# Side-chain changes in a nanobody modelled against Helicobacter ribonuclease HII

The starting design is a 123-residue nanobody set against a strand and the neighbouring helices of Helicobacter ribonuclease HII. All structures and effects described here come from structure prediction, not measurement, and real binding may differ.

Target: MVCGIDEAGRGCLCGSLFVCGVLGEENMLSSLGIKDSKKLSTKQRFVLDATLQELTKEKRLYFYLIEKSAQDIDTFGISVCMKEALESILRHFLDLRLNIEQFLFDGNTTFGIDKKYSNLHTLIKGDEKNLLIAAASIIAKVAKDSQMLQLHKMYPQYDFASNKGYGTAKHKEAINEFGITPFHRKSFRLS

Starting nanobody: QVQLVESGGGLVQAGGSLRLSCTASGRTSSIKTVAWFRQAPGKERDRVSAITGYGGTTWYHDSVKGRFTISRDNAKNTVYLQMNSLKPEDTAVYYCAAGKVYSIDPGLEYDYWGQGTQVTVSS

The predicted pose of the binder on its target:
């Protein structure tokens, strides 16, 4: 089995960072059309997420999703939050005592994780190259999008349903006009 | 910190039903997964059911599947375990546990634990 890891929301001005690990056999996912996840509509991602959750209920897939709040990011910094998330994912799946060939993280850095975790490798554009990474990407993105839809209901003036917490011009204009919410990352440049 | 308080335990005849409640207080926004565990006398503590805050994904031990239902009321910070068709083998102390991570995986570690509530099923 392989564990694929990806995150959503690292660059956002608002909301949480989500980091997901998915452990399974890549051939179990080959029929789901996940590999082009960036081309999927928001609705298609939610449908695929529901399908992935059914596989976990059937013990055919394992997942571990970590949320780091805006307060966590402000307190520890984004790099430390990523490091802690990666280490937590690796520790969890290693403790399951399953046959894990390797851990694959979508990116170009491991954020300085403890060297005892020697079986983690980075894979640039990994969500296009590995189905477990693509599955992790979908779960993390859907979790992020779901959070931003809830925040949009609470704070409609920021248009979180559209910008998903990213720093669009309209989002920054809303910050200048209305201020920030408790869910904005105060340690980030917001203007 | 988070405090978990179980309620709804008691004595019931075989075939009967009980509904357990787990109410959370404190920093409840940190709770991502809630599980019910049980421990019968002389046995290991086993996970009975779990529910994530993400998508409401549920898990059931095979011994309770179809008989027990886990559910959530976020407005009340409460998780329920509806236990139907109870058997003497279901007799145990039932514990609520909460974790900071979204997962139903079998090896998940939980960060917060309640005191437990006794369930006794007479034949």
């Amino acid at each position: 089995m392989v564990c694929g890891i990806d995150e959503a929301g690292r660059g956002c001005l608002c909301g949480s960072l989500f980091v997901c690990g998915v452990l399974g056999e890549e051939n179990m996912l080959s029929s789901l059309g996940i590999k082009d996840s960036k081309k999927l509509s928001t609705k298609q991602r939610f449908v695929l997420d529901a399908t992935l959750q059914e596989l976990t209920k059937e013990k055919r897939l394992y997942f571990y999703l970590i949320e780091k709040s805006a307060q966590d990011i402000d307190t520890f910094g984004i790099s430390v939050c990523m490091k802690e998330a990666l280490e937590s994912i690796l520790r969890h799946f290693l403790d399951l005592r399953l046959n894990i060939e390797q851990f694959l993280f979508d990116g170009n850095t491991t954020f300085g994780i403890d060297k005892k975790y020697s079986n983690l490798h980075t894979l640039i554009k990994g969500d296009e190259k590995n189905l477990l990474i693509a599955a992790a990407s979908i779960i993390a993105k859907v979790a992020k999008d779901s959070q931003m839809l809830q925040l949009h209901k609470m704070y409609p003036q920021y248009d979180f349903a559209s910008n998903k917490g990213y720093g669009t011009a309209k989002h920054k204009e809303a910050i200048n006009e209305f201020g920030i919410t408790p869910f904005h990352r105060k340690s980030f440049r917001l203007s | 910190q988070v405090q978990l308080v179980e309620s709804g335990g008691g004595l019931v005849q075989a075939g009967g039903s009980l509904r357990l409640s787990c109410t959370a207080s404190g920093r409840t926004s940190s709770i991502k997964t809630v599980a019910w565990f049980r421990q019968a006398p002389g046995k290991e503590r086993d996970r009975v059911s779990a529910i994530t805050g993400y998508g409401g994904t549920t898990w059931y031990h095979d011994s309770v599947k179809g008989r027990f239902t886990i559910s959530r009321d976020n407005a009340k910070n409460t998780v329920y375990l509806q236990m139907n068709s109870l058997k003497p083998e279901d007799t145990a102390v039932y514990y609520c546990a909460a974790g900071k991570v979204y997962s139903i995986d079998p090896g998940l570690e939980y960060d917060y634990w309640g005191q437990g509530t006794q369930v006794t099923v007479s034949s």

Numbering is sequential along each chain. The nanobody's CDR3 follows the target strand from Y62 to E67, with a backbone hydrogen bond between binder Y102 and target L65. In CDR2, Y54 lies among target D49, L65, I139, V142 and A143, while CDR1 contributes a salt bridge from K32 to target E67. Every change is in the binder, and each variant is compared with the reference, the best design up to that point.

## Y102W

With Y102W, predicted binding is much looser, and no reliable pose emerges. In the reference, Y102 packs against target L65 and hydrogen-bonds to E67. Tryptophan is bulkier and lacks the hydroxyl, either of which could explain the loss.

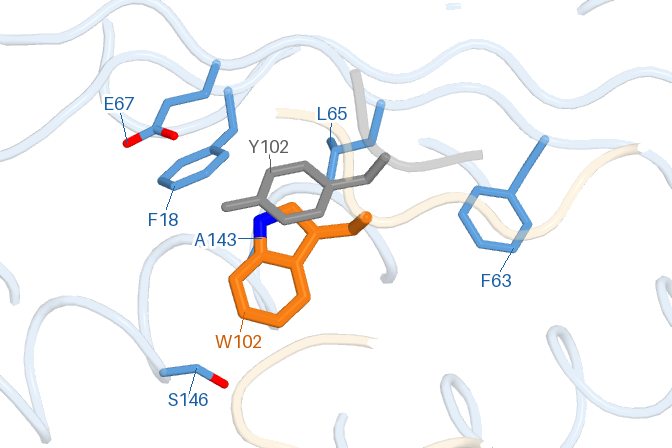
Y102W near target F18, L65 and E67, with the old side chain gray, the new one orange and target residues blue. These views use one predicted model apiece and draw its polar contacts as dashes; the text follows the consensus of the predictions, so the two can differ.

## K32I/Y54R

For K32I/Y54R, the computed verdict is strongly unfavorable, with no dependable placement. Isoleucine cannot form the salt bridge to target E67, and arginine brings charge to the largely nonpolar patch that Y54 occupies. Their effects cannot be separated.

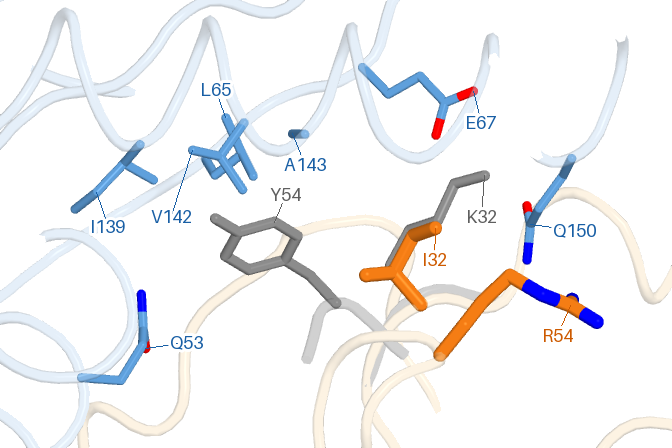
K32I/Y54R laid onto the reference pose, near target E67, L65 and V142.

## Y54D

Applied to this binder, Y54D is predicted to be highly detrimental, leaving the pose uncertain. Aspartate is probably too short and polar to replace the ring's packing, and its charge may repel target D49, the tyrosine's hydrogen-bond partner.

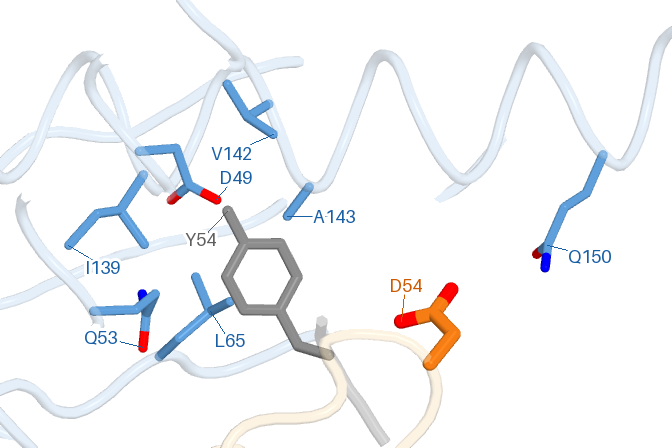
Y54D laid onto the reference pose, near target D49, I139 and V142.

## S103V

Against the reference, S103V is predicted to give a far poorer binder with no settled pose. CDR3 residue S103 hydrogen-bonds to the backbone of target F63 and rests against Y64. Valine has no hydroxyl and may crowd the strand.

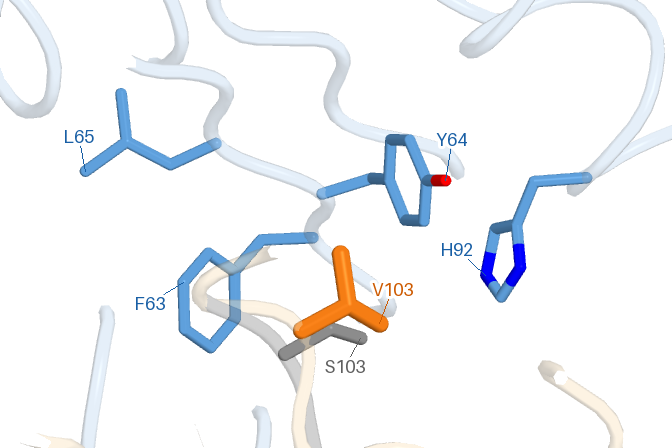
S103V laid onto the reference pose, beside target F63 and Y64.

## L108Q

Under L108Q, expected affinity falls sharply, and the complex is no longer modelled with confidence. L108, in CDR3, lies against target Y64, whose ring a polar amide probably covers less well.

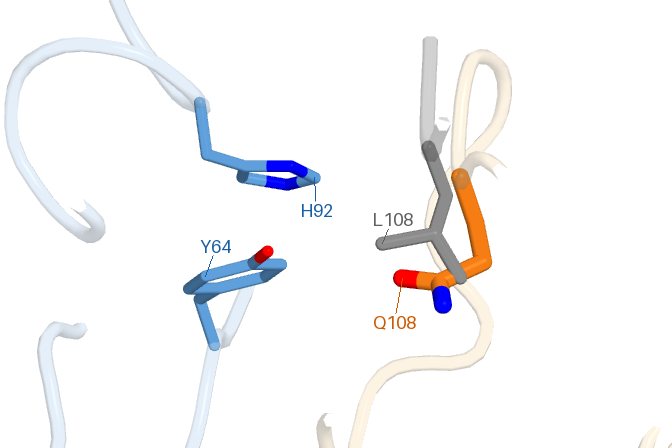
L108Q beside target Y64 and H92.

## I104V/L108N

If we introduce I104V/L108N, we see much looser predicted binding, again without a reliable pose. Valine shortens the side chain that meets target T56 and K57, and asparagine puts another amide where leucine covers Y64. The result agrees with L108Q but leaves the effect of I104V unknown. The starting design remains the reference.

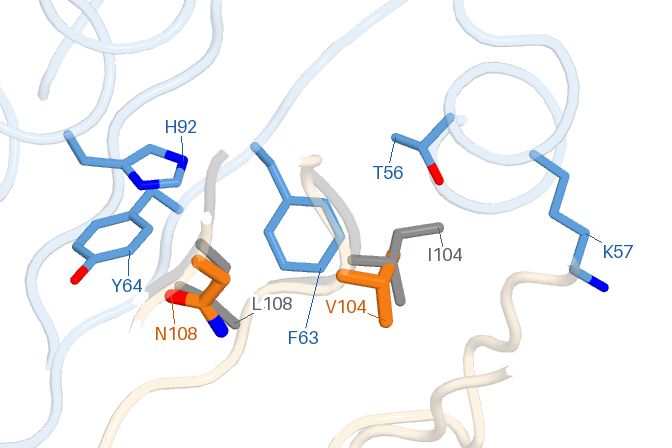
I104V/L108N near target T56, K57 and Y64.

## T52L

The modelled verdict on T52L is favorable, and this variant becomes the reference. T52, in CDR2, has no consistent target contact, whereas leucine reaches the target's F63. This added nonpolar packing apparently outweighs binder Y54's loss of packing against target D49 and I139.

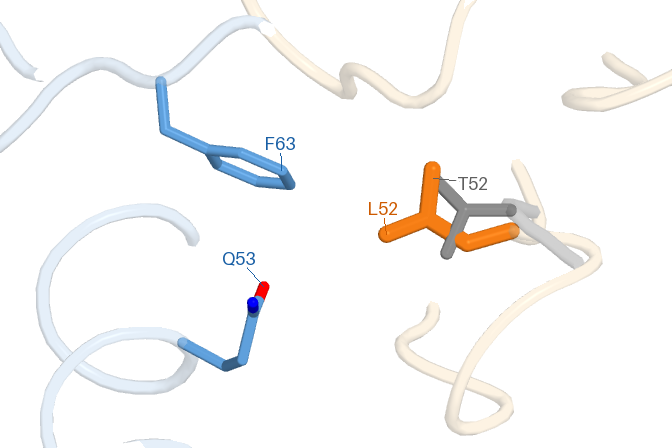
T52L near target Q53 and F63.

## D105N

D105N is predicted to benefit binding and is carried forward. Like the aspartate, the asparagine packs against target Y62 and hydrogen-bonds to H92 and the F63 backbone, although packing against H92 is lost. The contacts do not explain the gain. A neutral amide may simply be easier to bury among these rings.

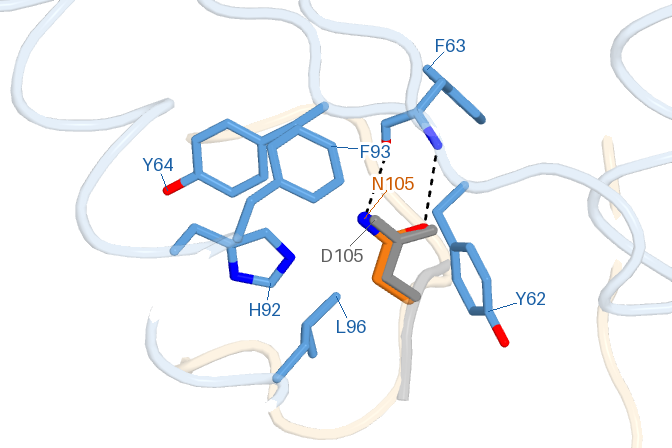
D105N among target Y62, F63 and H92.

## Y110F

Y110F is predicted to leave the binder essentially unchanged and is not kept. Neither ring at this CDR3 position makes lasting contact with the target, so the hydroxyl appears dispensable.

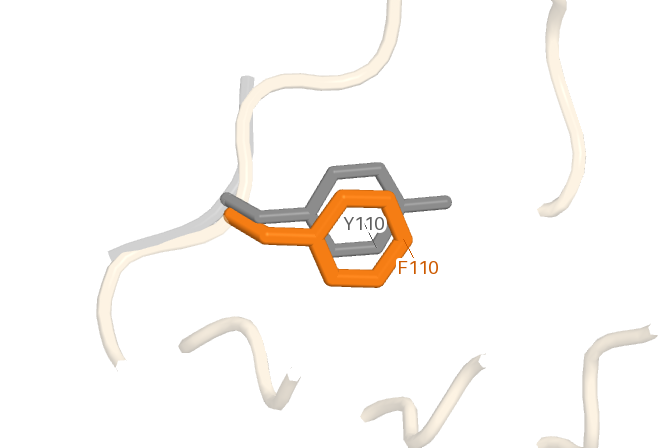
Y110F, with no target residue close enough to be drawn.

## V101Y/Y102I

Under V101Y/Y102I, computed affinity goes down. Y101 touches target Y64 and I66, as valine does. I102 keeps the backbone bond and packing with target L65 but loses the hydrogen bond to E67. Binder Y54 now contacts target F18 and bonds to E67, suggesting a rearranged interface. Neither change alone can be assigned the loss.

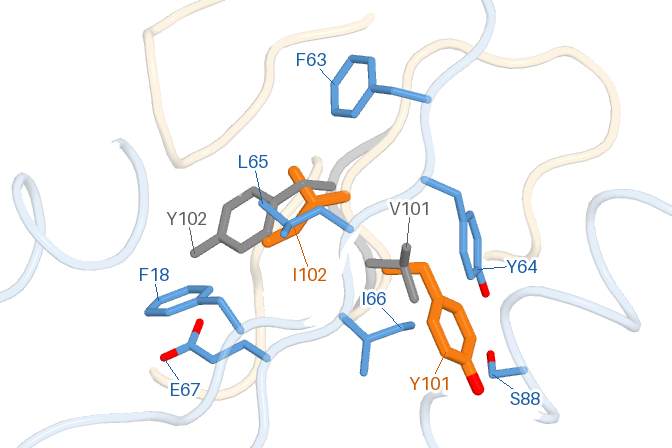
V101Y/Y102I along target Y64, L65, I66 and E67.

## G55N/K100R

With G55N/K100R, predicted binding is tighter, and the pair joins the reference. Where glycine has no steady contact, N55 in CDR2 hydrogen-bonds to target D49. Binder Y54 regains packing on D49 and bonds to target Q53, and binder T58 gains a backbone hydrogen bond to target K57. Binder T57 gives up its Q53 bond and K57 packing. Position 100 stays clear of the target with either side chain, so N55 is the likelier contributor, though it is not tested alone.

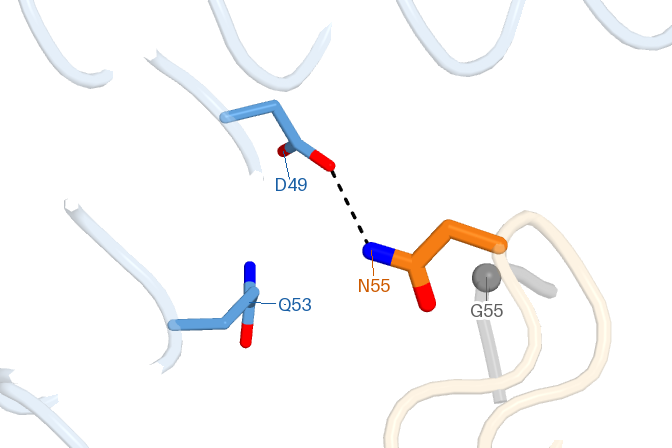
G55N beside target D49 and Q53.

## Y54I

For Y54I, the predicted verdict is unfavorable. Isoleucine retains only target A143, losing the hydrogen bonds to D49 and Q53 and the packing on D49, L65 and V142. Binder N55, T58 and W59 also lose contacts. Hydrophobicity alone seems insufficient at a site where tyrosine supplies both a broad ring and a polar tip.

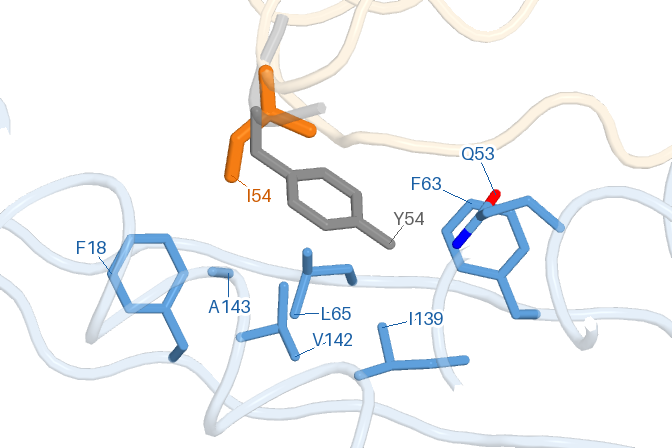
Y54I near target Q53, L65, V142 and A143.

## T57I/S103A

Applied to the reference, T57I/S103A is predicted to be highly detrimental. I57 touches target Q53 as threonine does. A103 stays against target Y64 but loses the bond to the F63 backbone, and binder I104 loses target T56 and K57. Given S103V, the missing hydroxyl is the likely cause, although T57I may contribute.

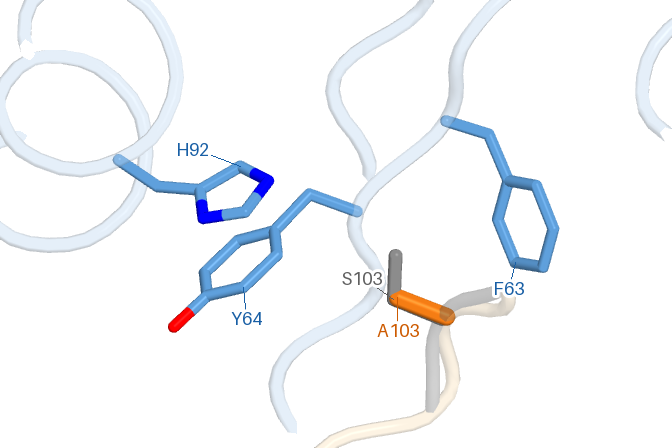
S103A near target F63, Y64 and H92.

## Y102M

Y102M is predicted to make a poorer binder. Methionine preserves both interactions with target L65 and reaches F18, but the E67 hydrogen bond disappears. Binder P106 and L108 gain packing on target L96 and H92, while binder W59 loses target K57 and binder R100 approaches the like-charged target K68. All three replacements of Y102 lack its hydroxyl, which suggests that the E67 bond matters.

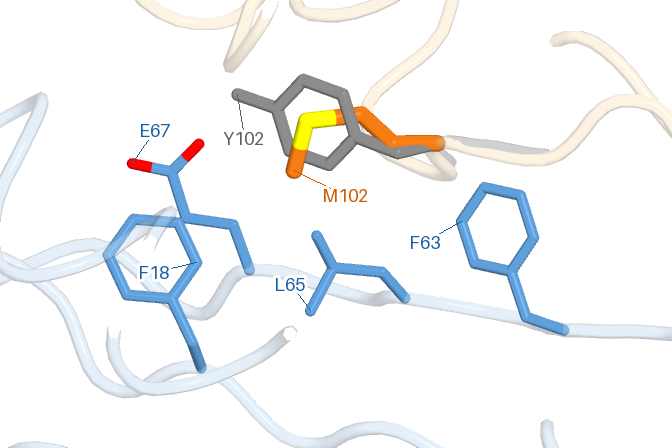
Y102M near target F18, L65 and E67.

## N105L

Under N105L, expected affinity declines. Leucine packs against target Y62, Y64 and F93 but forfeits the hydrogen bonds to H92 and the F63 backbone. Binder P106 gains target L96, while binder L108 loses target Y64. The extra nonpolar contact apparently cannot replace the bonds that both aspartate and asparagine make.

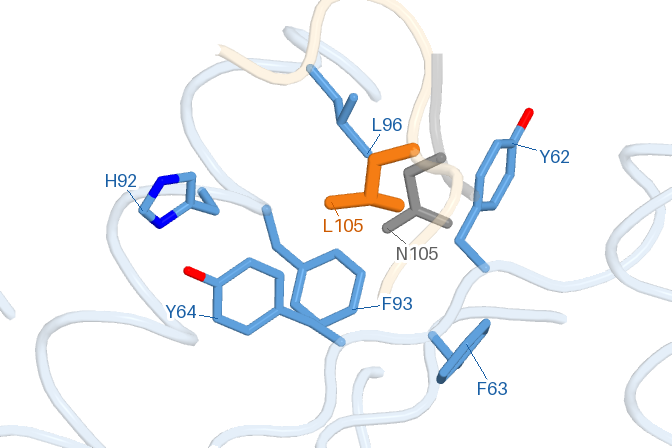
N105L among target Y62, Y64, H92 and F93.

## L52T/N55G

If we restore two starting residues with L52T/N55G, modelled binding loosens. Threonine only grazes target F63, and glycine loses the D49 bond. Binder Y54 turns from target Q53 to I139, binder T57 trades packing on Q53 for a hydrogen bond, and binder T58 loses its bond to target K57. Since R100 is still present, the result supports the value of L52 and N55 as a pair.

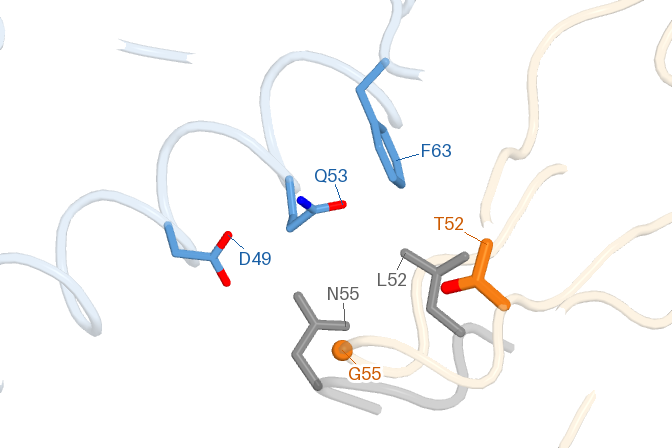
L52T/N55G near target D49, Q53 and F63.

## L52R

The computed verdict on L52R is strongly unfavorable, with no trustworthy pose. Arginine's length and charge probably fit poorly where leucine meets the nonpolar ring of target F63.

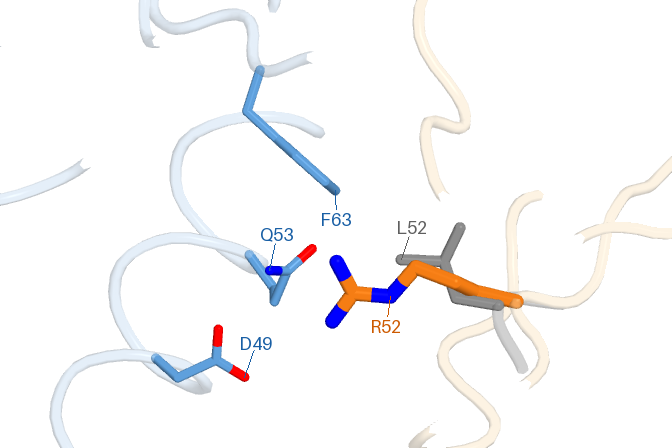
L52R near target D49, Q53 and F63.

## The resulting design

The best design carries T52L/G55N/K100R/D105N. It is predicted to bind far better than the start, and its interface is modelled with confidence.

Final nanobody: QVQLVESGGGLVQAGGSLRLSCTASGRTSSIKTVAWFRQAPGKERDRVSAILGYNGTTWYHDSVKGRFTISRDNAKNTVYLQMNSLKPEDTAVYYCAAGRVYSINPGLEYDYWGQGTQVTVSS

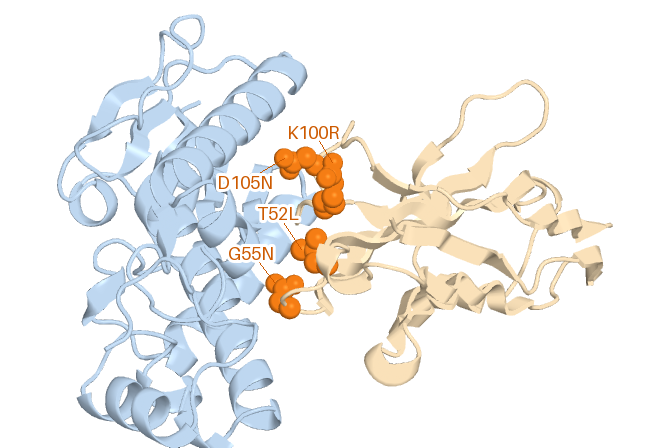
The final complex, with the target pale blue, the binder pale orange and side chains that differ from the start as orange spheres.

## What the predictions favor

Along the target strand, the predictions favor a CDR3 whose side chains supply specific hydrogen bonds: tyrosine at 102 for target E67, serine at 103 for the F63 backbone, and neutral asparagine at 105 for that backbone and H92. Leucine at 108 is preferred over an amide for covering target Y64.

In CDR2, they favor leucine at 52 against target F63, tyrosine at 54 spanning the nonpolar patch and the polar D49 and Q53, and probably asparagine at 55 for D49. Binder K32, V101 and I104 also contact the target but are changed only in pairs, so their individual importance is unresolved.

The changes to avoid are arginine at 52, charged or aliphatic replacements at 54, polar residues at 108, and any exchange of the hydrogen bonds at 102, 103 and 105 for nonpolar contact.